# Antibody Fv substitutions against a bacterial cupin domain-containing protein

The target is a bacterial cupin domain-containing protein.

Target sequence: MKIVRWDAAAHRFSPEKMQKVGLFSSERFFLDLYCLEPGQSQKPHAHDGSDKVYLVVEGRGRFRVAGEEQSLGAGEGVMAGAGDVHGIANDSEERLVVLTLMAPPPQ

Starting Fv, numbered sequentially along each chain: VH: QVQLVQSGAEVKKPGSSVKVSCKASGYGSTIYDLHWVRQAPGQGLEWMGEIKSKLFGIDYNQRFKGRVTITADESTSTAYMELSSLRSEDTAVYYCARLKNTPTGFFAIWGQGTLVTVSS VL: DIVMTQTPLSLSVTPGQPASISCRSSQSVLGSSGKDYLHWYLQKPGQSPQLLIYEASNRDSGVPDRFSGSGSGTDFTLKISRVEAEDVGVYYCMQNLGWSVTFGQGTKLEIK

Co-folded model of the target and the binder:
Amino acid sequence: MKIVRWDAAAHRFSPEKMQKVGLFSSERFFLDLYCLEPGQSQKPHAHDGSDKVYLVVEGRGRFRVAGEEQSLGAGEGVMAGAGDVHGIANDSEERLVVLTLMAPPPQ
Amino acid sequence: QVQLVQSGAEVKKPGSSVKVSCKASGYGSTIYDLHWVRQAPGQGLEWMGEIKSKLFGIDYNQRFKGRVTITADESTSTAYMELSSLRSEDTAVYYCARLKNTPTGFFAIWGQGTLVTVSS
Amino acid sequence: DIVMTQTPLSLSVTPGQPASISCRSSQSVLGSSGKDYLHWYLQKPGQSPQLLIYEASNRDSGVPDRFSGSGSGTDFTLKISRVEAEDVGVYYCMQNLGWSVTFGQGTKLEIK
């Protein structure tokens, strides 16, 4: 069996851009940690054939799904279904860490 | 108490540019999450673009082919829409608007509109 | 772009009678949450548009209960159970699921 860490020891950050830490992947999905310093974001985009789930682990971030935006903190999450425009941003003064699942992986 | 107050009517010549301002005021006001929508005389509503939350940027209606520029000035709580290379068919009332309510309690609201007349 | 088509484009209604306006989208506006990103606006004569119905069926604050919205996916309806003189104006549907926001052509409601 494969065992991964997703606690603070696994978090990676860069002043230049948000970081993605791979945890699990298969032909059917990936699960990453997204690590964002304050002011970092992933601009709105869409995946026609894939669902994406964001689960906030640490901090607070702003999430866009379709024409809606919401601030979410630790213990909260949101899904962007196939074709939904979505984005994630750290508009706070603290680090943001988000478990991110996508199924199936982008082609 | 939330208000979007737009700049006054303008008369422009073909080929010139116009810059319409939209000042946000009142509790819960923001220059982000604003749309620009125009309405030609006797016609329907046409979406021009949106300034999203600060880090998500701006979307434009591609029908304008880069003639529209949306900007914001946080220090004055004012958003701007500039339309370049004006044509007679750009004669319209231009609105700034928050199109829907937010989960955090900000209500949908429209500016009063700005008439831009393009004539030779 | 998602094209929004309204029918009829014009309506003349005797006061107290019902009115119904249809809005059809060229592709589904149903998001993954099960929420329809379809909204209705009224523009009264000489005024800016105002929100009536959001997310297909929810009345905005202060909107009379004679207004109701229904439908999902691609087919939506706005109903006024009993038209009053103050309901005169142009009704627009709008979608905000896609990259661009789009409006229907508008339906002009008049009293006869």

All structures here are computed, and every effect on binding is a prediction drawn from the modelled interface rather than a measurement.

Mutant 1. Heavy-chain Gly57 to Ala comes out far behind the starting design in the prediction. This CDR-H2 glycine only grazes target Lys43, yet with alanine the Fv cannot be placed reliably. The contacts do not explain this; the loop may need a backbone conformation that glycine adopts more easily.

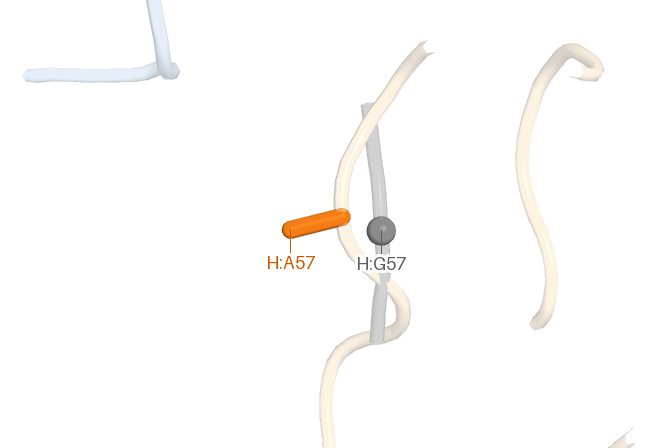
Heavy-chain Gly57 to Ala, with the old side chain gray and the new one orange; target residues, blue in close-ups, are too distant to be drawn here. Only one of the repeated predictions is pictured each time, with dashes for its possible hydrogen bonds; the text follows the consensus of the predictions, so the two can differ.

Mutant 2. Heavy-chain Lys52 to Gly with heavy-chain Ser53 to Pro is strongly disfavored by the calculation. In the current lead, still the starting design, Lys52 rests against target Pro44 and Arg64, and Ser53 hydrogen-bonds to target Glu69. The mutant has no dependable binding geometry. Lost packing or a proline-distorted CDR-H2 could be responsible.

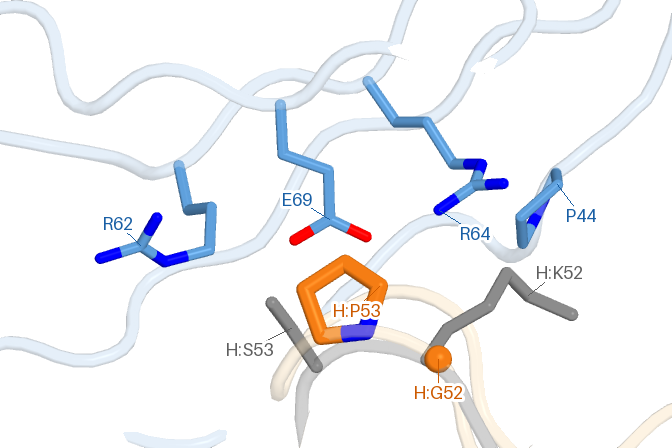
Heavy-chain Lys52 to Gly and Ser53 to Pro, overlaid on the earlier pose, with target Pro44, Arg62, Arg64 and Glu69.

Mutant 3. On its own, heavy-chain Ser53 to Asp falls far behind in the prediction, with no well-defined complex. A carboxylate replaces the hydroxyl that bonded to target Glu69, so repulsion between the two acids is a plausible cause.

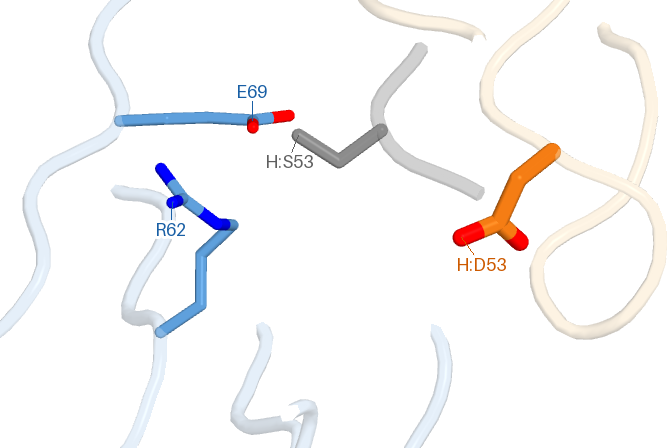
Heavy-chain Ser53 to Asp, overlaid on the earlier pose, with target Arg62 and Glu69.

Mutant 4. Heavy-chain Thr104 to Asp with light-chain Leu97 to Arg comes out ahead in the prediction and becomes the current lead. In CDR-H3, Thr104 had no consistent partner, whereas Asp104 forms a salt bridge with target Arg62. In CDR-L3, Leu97 only brushed target Ala66, Asp84 and Val85, whereas Arg97 pairs with that aspartate. Both add complementary charge, and neither can be credited alone.

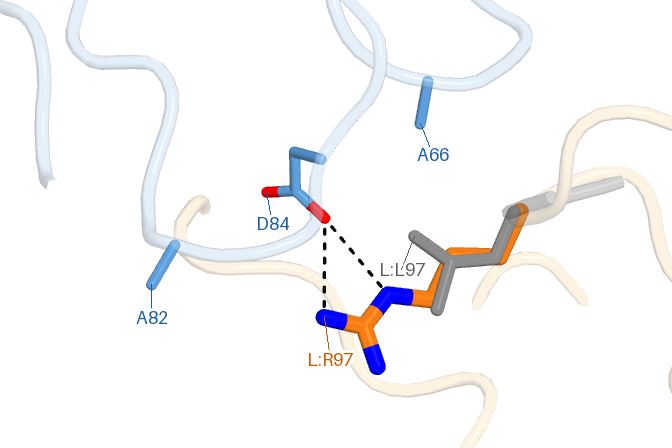
Light-chain Leu97 to Arg, with target Ala66, Ala82 and Asp84.

Mutant 5. Combining heavy-chain Phe56 to Asp with light-chain Ser32 to Met is heavily disfavored, and the calculation settles on no reliable placement. Phe56 nestles among target Pro44, Arg62, Phe63, Arg64, Glu69 and the Gly87 to Ala89 strand. Ser32, in CDR-L1, hydrogen-bonds to target Asp84 and the Gly81 backbone. Burying a charge in place of the ring and removing the hydroxyl could each be costly.

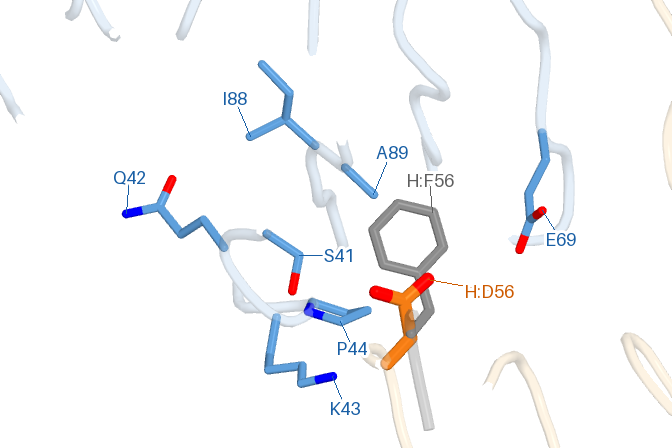
Heavy-chain Phe56 to Asp, overlaid on the earlier pose, with target residues including Pro44, Glu69, Ile88 and Ala89.

Mutant 6. Light-chain Tyr37 to Asn trails the current lead by a wide margin in the prediction. The CDR-L1 tyrosine lies against target Ala66 and Glu68, and without it the docking becomes uncertain. Asparagine is probably too short and polar to replace the ring's broad surface.

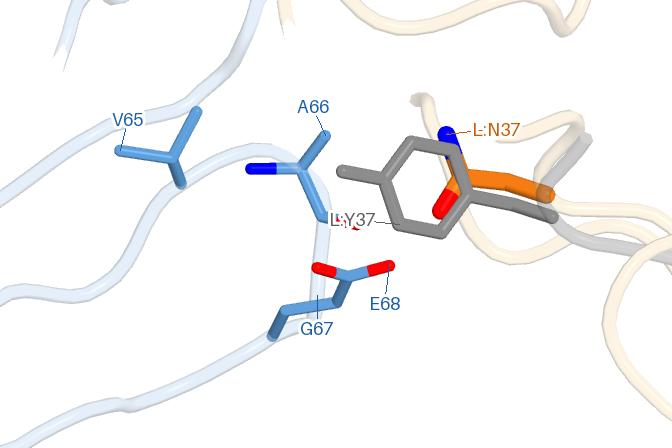
Light-chain Tyr37 to Asn, with target Val65, Ala66, Gly67 and Glu68.

Mutant 7. Light-chain Gly31 to Val is favored by the calculation and is carried forward. The glycine scarcely reached target Asp84, while valine sits against target Ala66, plausibly filling a small nonpolar gap. Nearby, light-chain Tyr37 and heavy-chain Lys100 gain hydrogen bonds to the target backbone at Ala66 and Gly67, respectively. There are apparent costs too: Lys100 approaches the like-charged target Arg64, and heavy-chain Ser53 loses its bond to target Glu69.

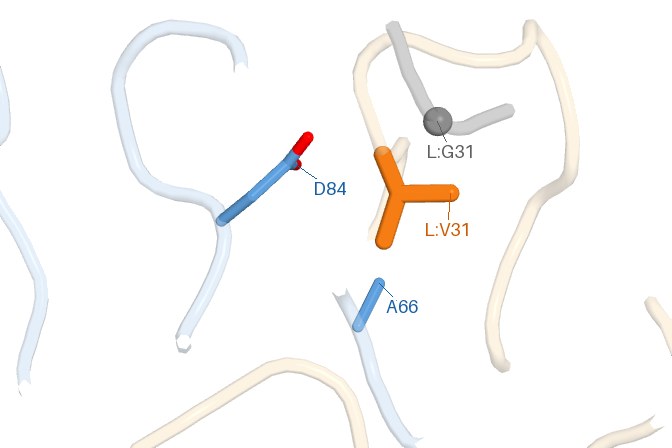
Light-chain Gly31 to Val, with target Ala66 and Asp84.

Mutant 8. Heavy-chain Thr102 to Ala with light-chain Arg97 to Trp lands far behind in the prediction, without a trustworthy pose. In the current lead, Thr102 just skims target Glu68, and Arg97 now leans on target Gly83 instead of forming its salt bridge. A bulky indole may fit poorly beside that target loop, but the two substitutions cannot be separated.

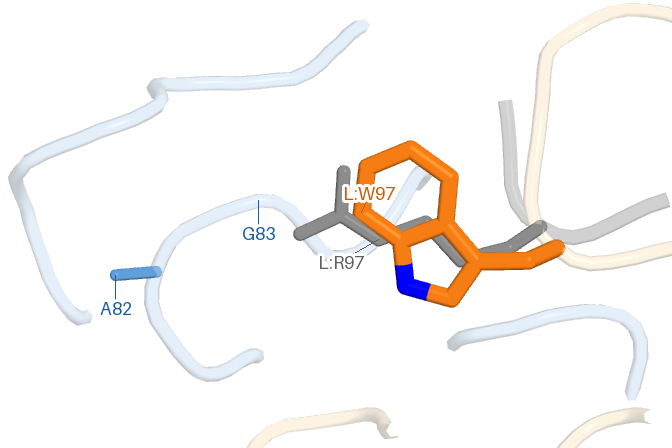
Light-chain Arg97 to Trp, with target Ala82 and Gly83.

Mutant 9. Heavy-chain Lys52 to Gly, this time with heavy-chain Asn101 to Val, is strongly disfavored by the calculation. The lysine's packing against target Pro44 and Arg64 dwindles to a faint contact with the arginine. Val101 keeps the asparagine's contact with target Gly67 and adds Glu68. Gly52 is the likelier culprit, given mutant 2, although it is never tested alone.

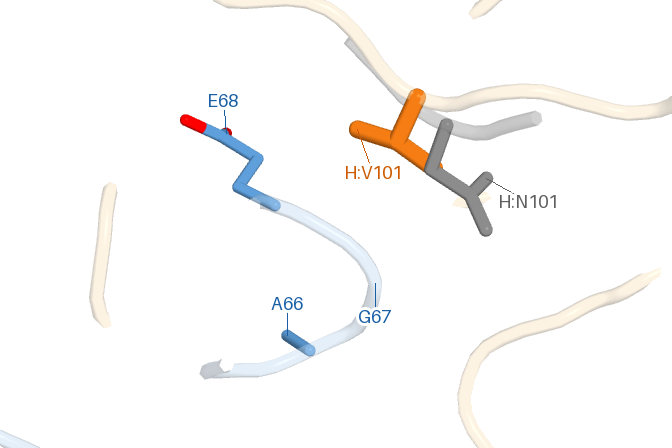
Heavy-chain Asn101 to Val, with target Ala66, Gly67 and Glu68.

Mutant 10. Light-chain Ser32 to Asn comes out about level in the prediction, so serine stays. Asparagine preserves the backbone and side-chain hydrogen bonds to target Asp84, while the bond to target Gly81 gives way to simple packing. Light-chain Arg97 also regains its salt bridge. Either neutral donor appears to suit the aspartate.

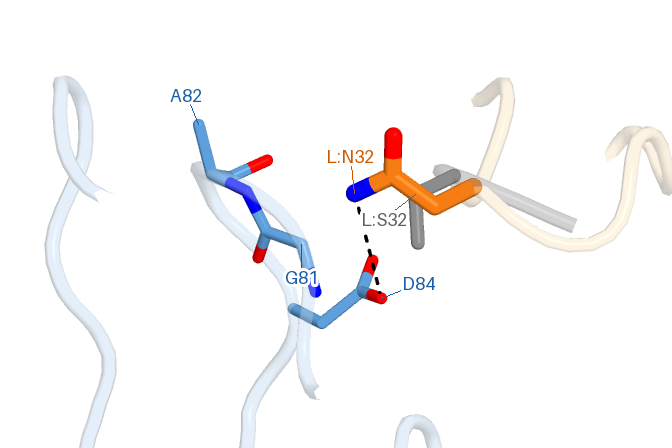
Light-chain Ser32 to Asn, with target Gly81, Ala82 and Asp84.

Mutant 11. Together, heavy-chain Phe56 to Glu and heavy-chain Pro103 to His put the design far behind in the prediction, and no credible complex emerges. Pro103 makes only glancing contact with target Glu68, whereas Phe56 is extensively packed. As in mutant 5, suspicion falls on swapping the ring for an acid near target Glu69, though the histidine may contribute.

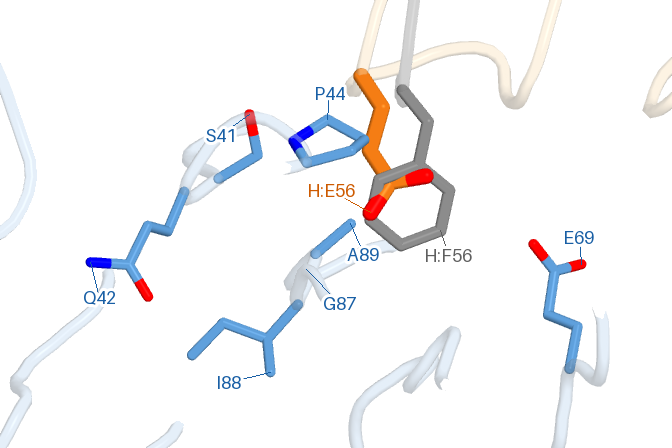
Heavy-chain Phe56 to Glu, with target residues including Pro44, Glu69, Gly87 and Ala89.

Mutant 12. Light-chain Trp99 to Leu moves ahead in the prediction and joins the current lead. The CDR-L3 tryptophan originally lay against target Pro44, His45 and Val85, but by this stage it only grazes the proline and valine. Leucine packs against target Val85, suggesting that a smaller aliphatic group fits this spot better.

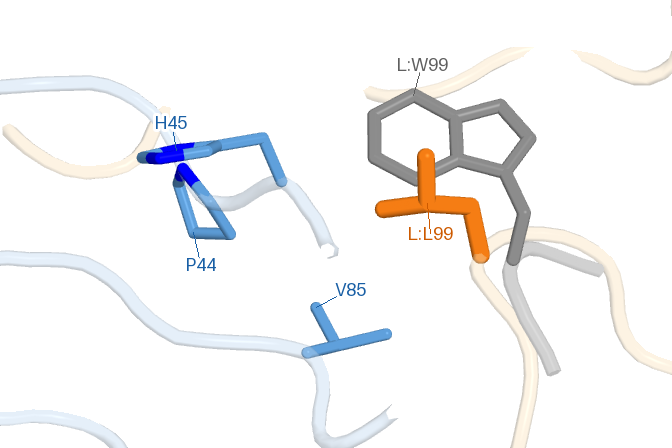
Light-chain Trp99 to Leu, with target Pro44, His45 and Val85.

Mutant 13. Heavy-chain Asn101 to Lys with light-chain Val31 to Ala is sharply disfavored by the calculation. Lys101 gives up the contact with target Gly67 and finds no stable replacement. Ala31 hardly reaches target Ala66, where valine was well seated. Both changes seem to loosen the hold on the same target loop, and heavy-chain Asp33 also loses a salt bridge to target Arg64.

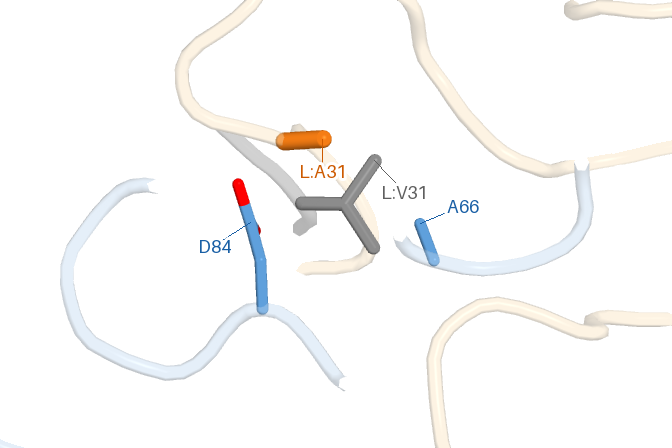
Light-chain Val31 to Ala, with target Ala66 and Asp84.

Mutant 14. Heavy-chain Phe56 to Tyr comes out behind in the prediction. The ring keeps most of its packing, and tyrosine adds hydrogen bonds to the target backbone at Arg62, Gly87 and Ile88. However, salt bridges disappear between heavy-chain Glu50 and target Arg64, and between heavy-chain Lys100 and target Glu69. Accommodating the hydroxyl may shift the interface enough to outweigh its new bonds.

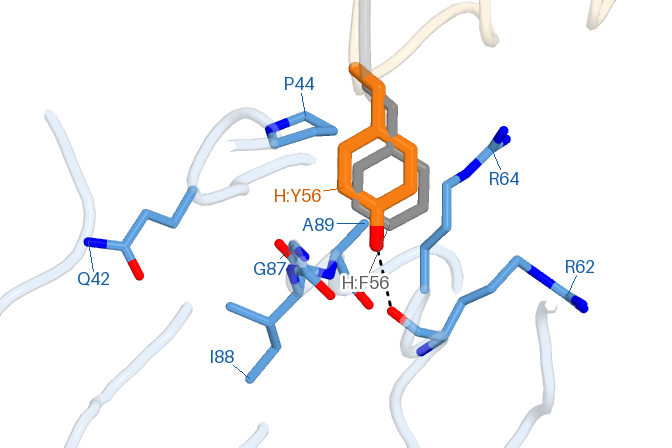
Heavy-chain Phe56 to Tyr, with target residues including Arg62, Arg64, Gly87 and Ile88.

Mutant 15. Pairing heavy-chain Lys52 to Tyr with heavy-chain Asn101 to Leu is disfavored by the calculation. Tyr52 still covers target Pro44 and Arg64, and Leu101 still meets target Gly67, so the direct contacts offer no explanation. The cost may be indirect, since heavy-chain Lys100 loses its bonds to target Gly67 and Glu69, and heavy-chain Phe56 loses contact with that glutamate.

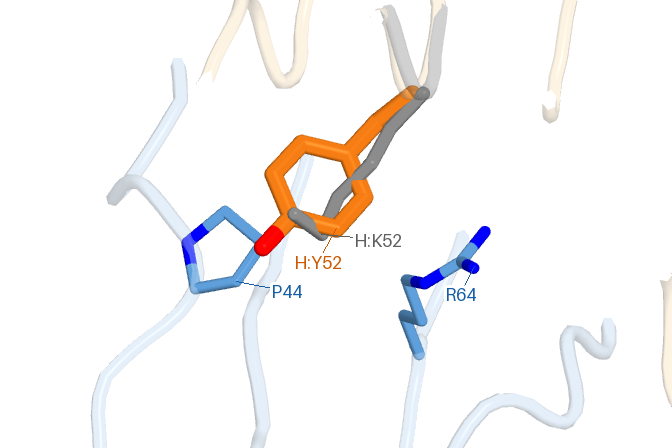
Heavy-chain Lys52 to Tyr, with target Pro44 and Arg64.

Mutant 16. Light-chain Ser32 to Asp drops far behind the current lead in the prediction. Contact with target Gly81 and the backbone hydrogen bond to target Asp84 survive, but the side-chain bond is lost. Unlike serine or asparagine, a charged aspartate cannot donate to the target's carboxylate and probably repels it. A restored salt bridge from light-chain Arg97 does not compensate.

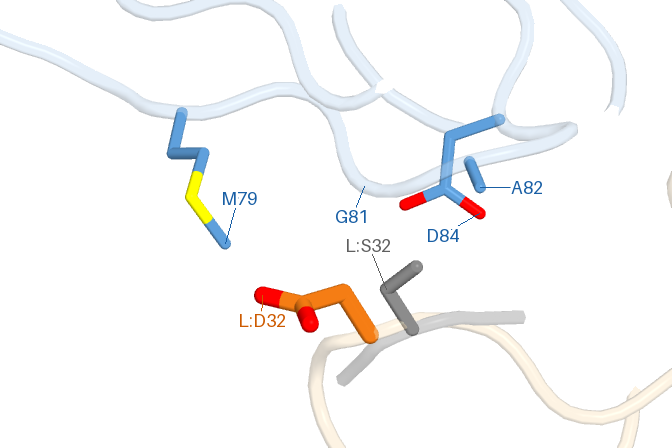
Light-chain Ser32 to Asp, with target Met79, Gly81, Ala82 and Asp84.

The best design of the series is mutant 12, which carries heavy-chain Thr104 to Asp and light-chain Gly31 to Val, Leu97 to Arg and Trp99 to Leu. It comes out far ahead of the start in the prediction, with a confidently modelled interface.

Final sequence: VH: QVQLVQSGAEVKKPGSSVKVSCKASGYGSTIYDLHWVRQAPGQGLEWMGEIKSKLFGIDYNQRFKGRVTITADESTSTAYMELSSLRSEDTAVYYCARLKNTPDGFFAIWGQGTLVTVSS VL: DIVMTQTPLSLSVTPGQPASISCRSSQSVLVSSGKDYLHWYLQKPGQSPQLLIYEASNRDSGVPDRFSGSGSGTDFTLKISRVEAEDVGVYYCMQNRGLSVTFGQGTKLEIK

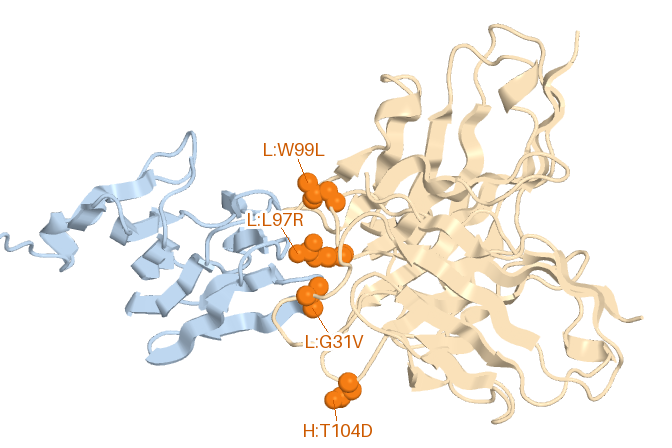
The final complex, with the target pale blue, the Fv pale orange and the side chains that differ from the start as orange spheres.

Against this target, the predictions favor a CDR-H2 anchor built on heavy-chain Phe56, a nonpolar ring set among target Pro44, Arg62, Arg64, Glu69 and the Gly87 to Ala89 strand. Beside it, heavy-chain Leu55 and the long Lys52 side chain add packing, and glycine is preferred to alanine at 57. Complementary charges surround this core: heavy-chain Asp33 and Glu50 meet target Arg64, heavy-chain Asp59 meets target Lys43, heavy-chain Lys100 meets target Glu69, and light-chain Lys35 meets target Glu68. Heavy-chain Asp104 and light-chain Arg97 are favored as a pair, although their salt bridges do not persist in the final model.

On the light chain, the calculations prefer Val31 and Tyr37 against target Ala66, Leu99 against target Val85, and a small neutral hydrogen-bond donor at 32 facing target Asp84. They argue against acids at heavy-chain 53 and light-chain 32, an added hydroxyl at heavy-chain 56, and loss of the light-chain Tyr37 ring. Acids at heavy-chain 56 and glycine at heavy-chain 52 also look unfavorable, though that evidence comes only from double mutants.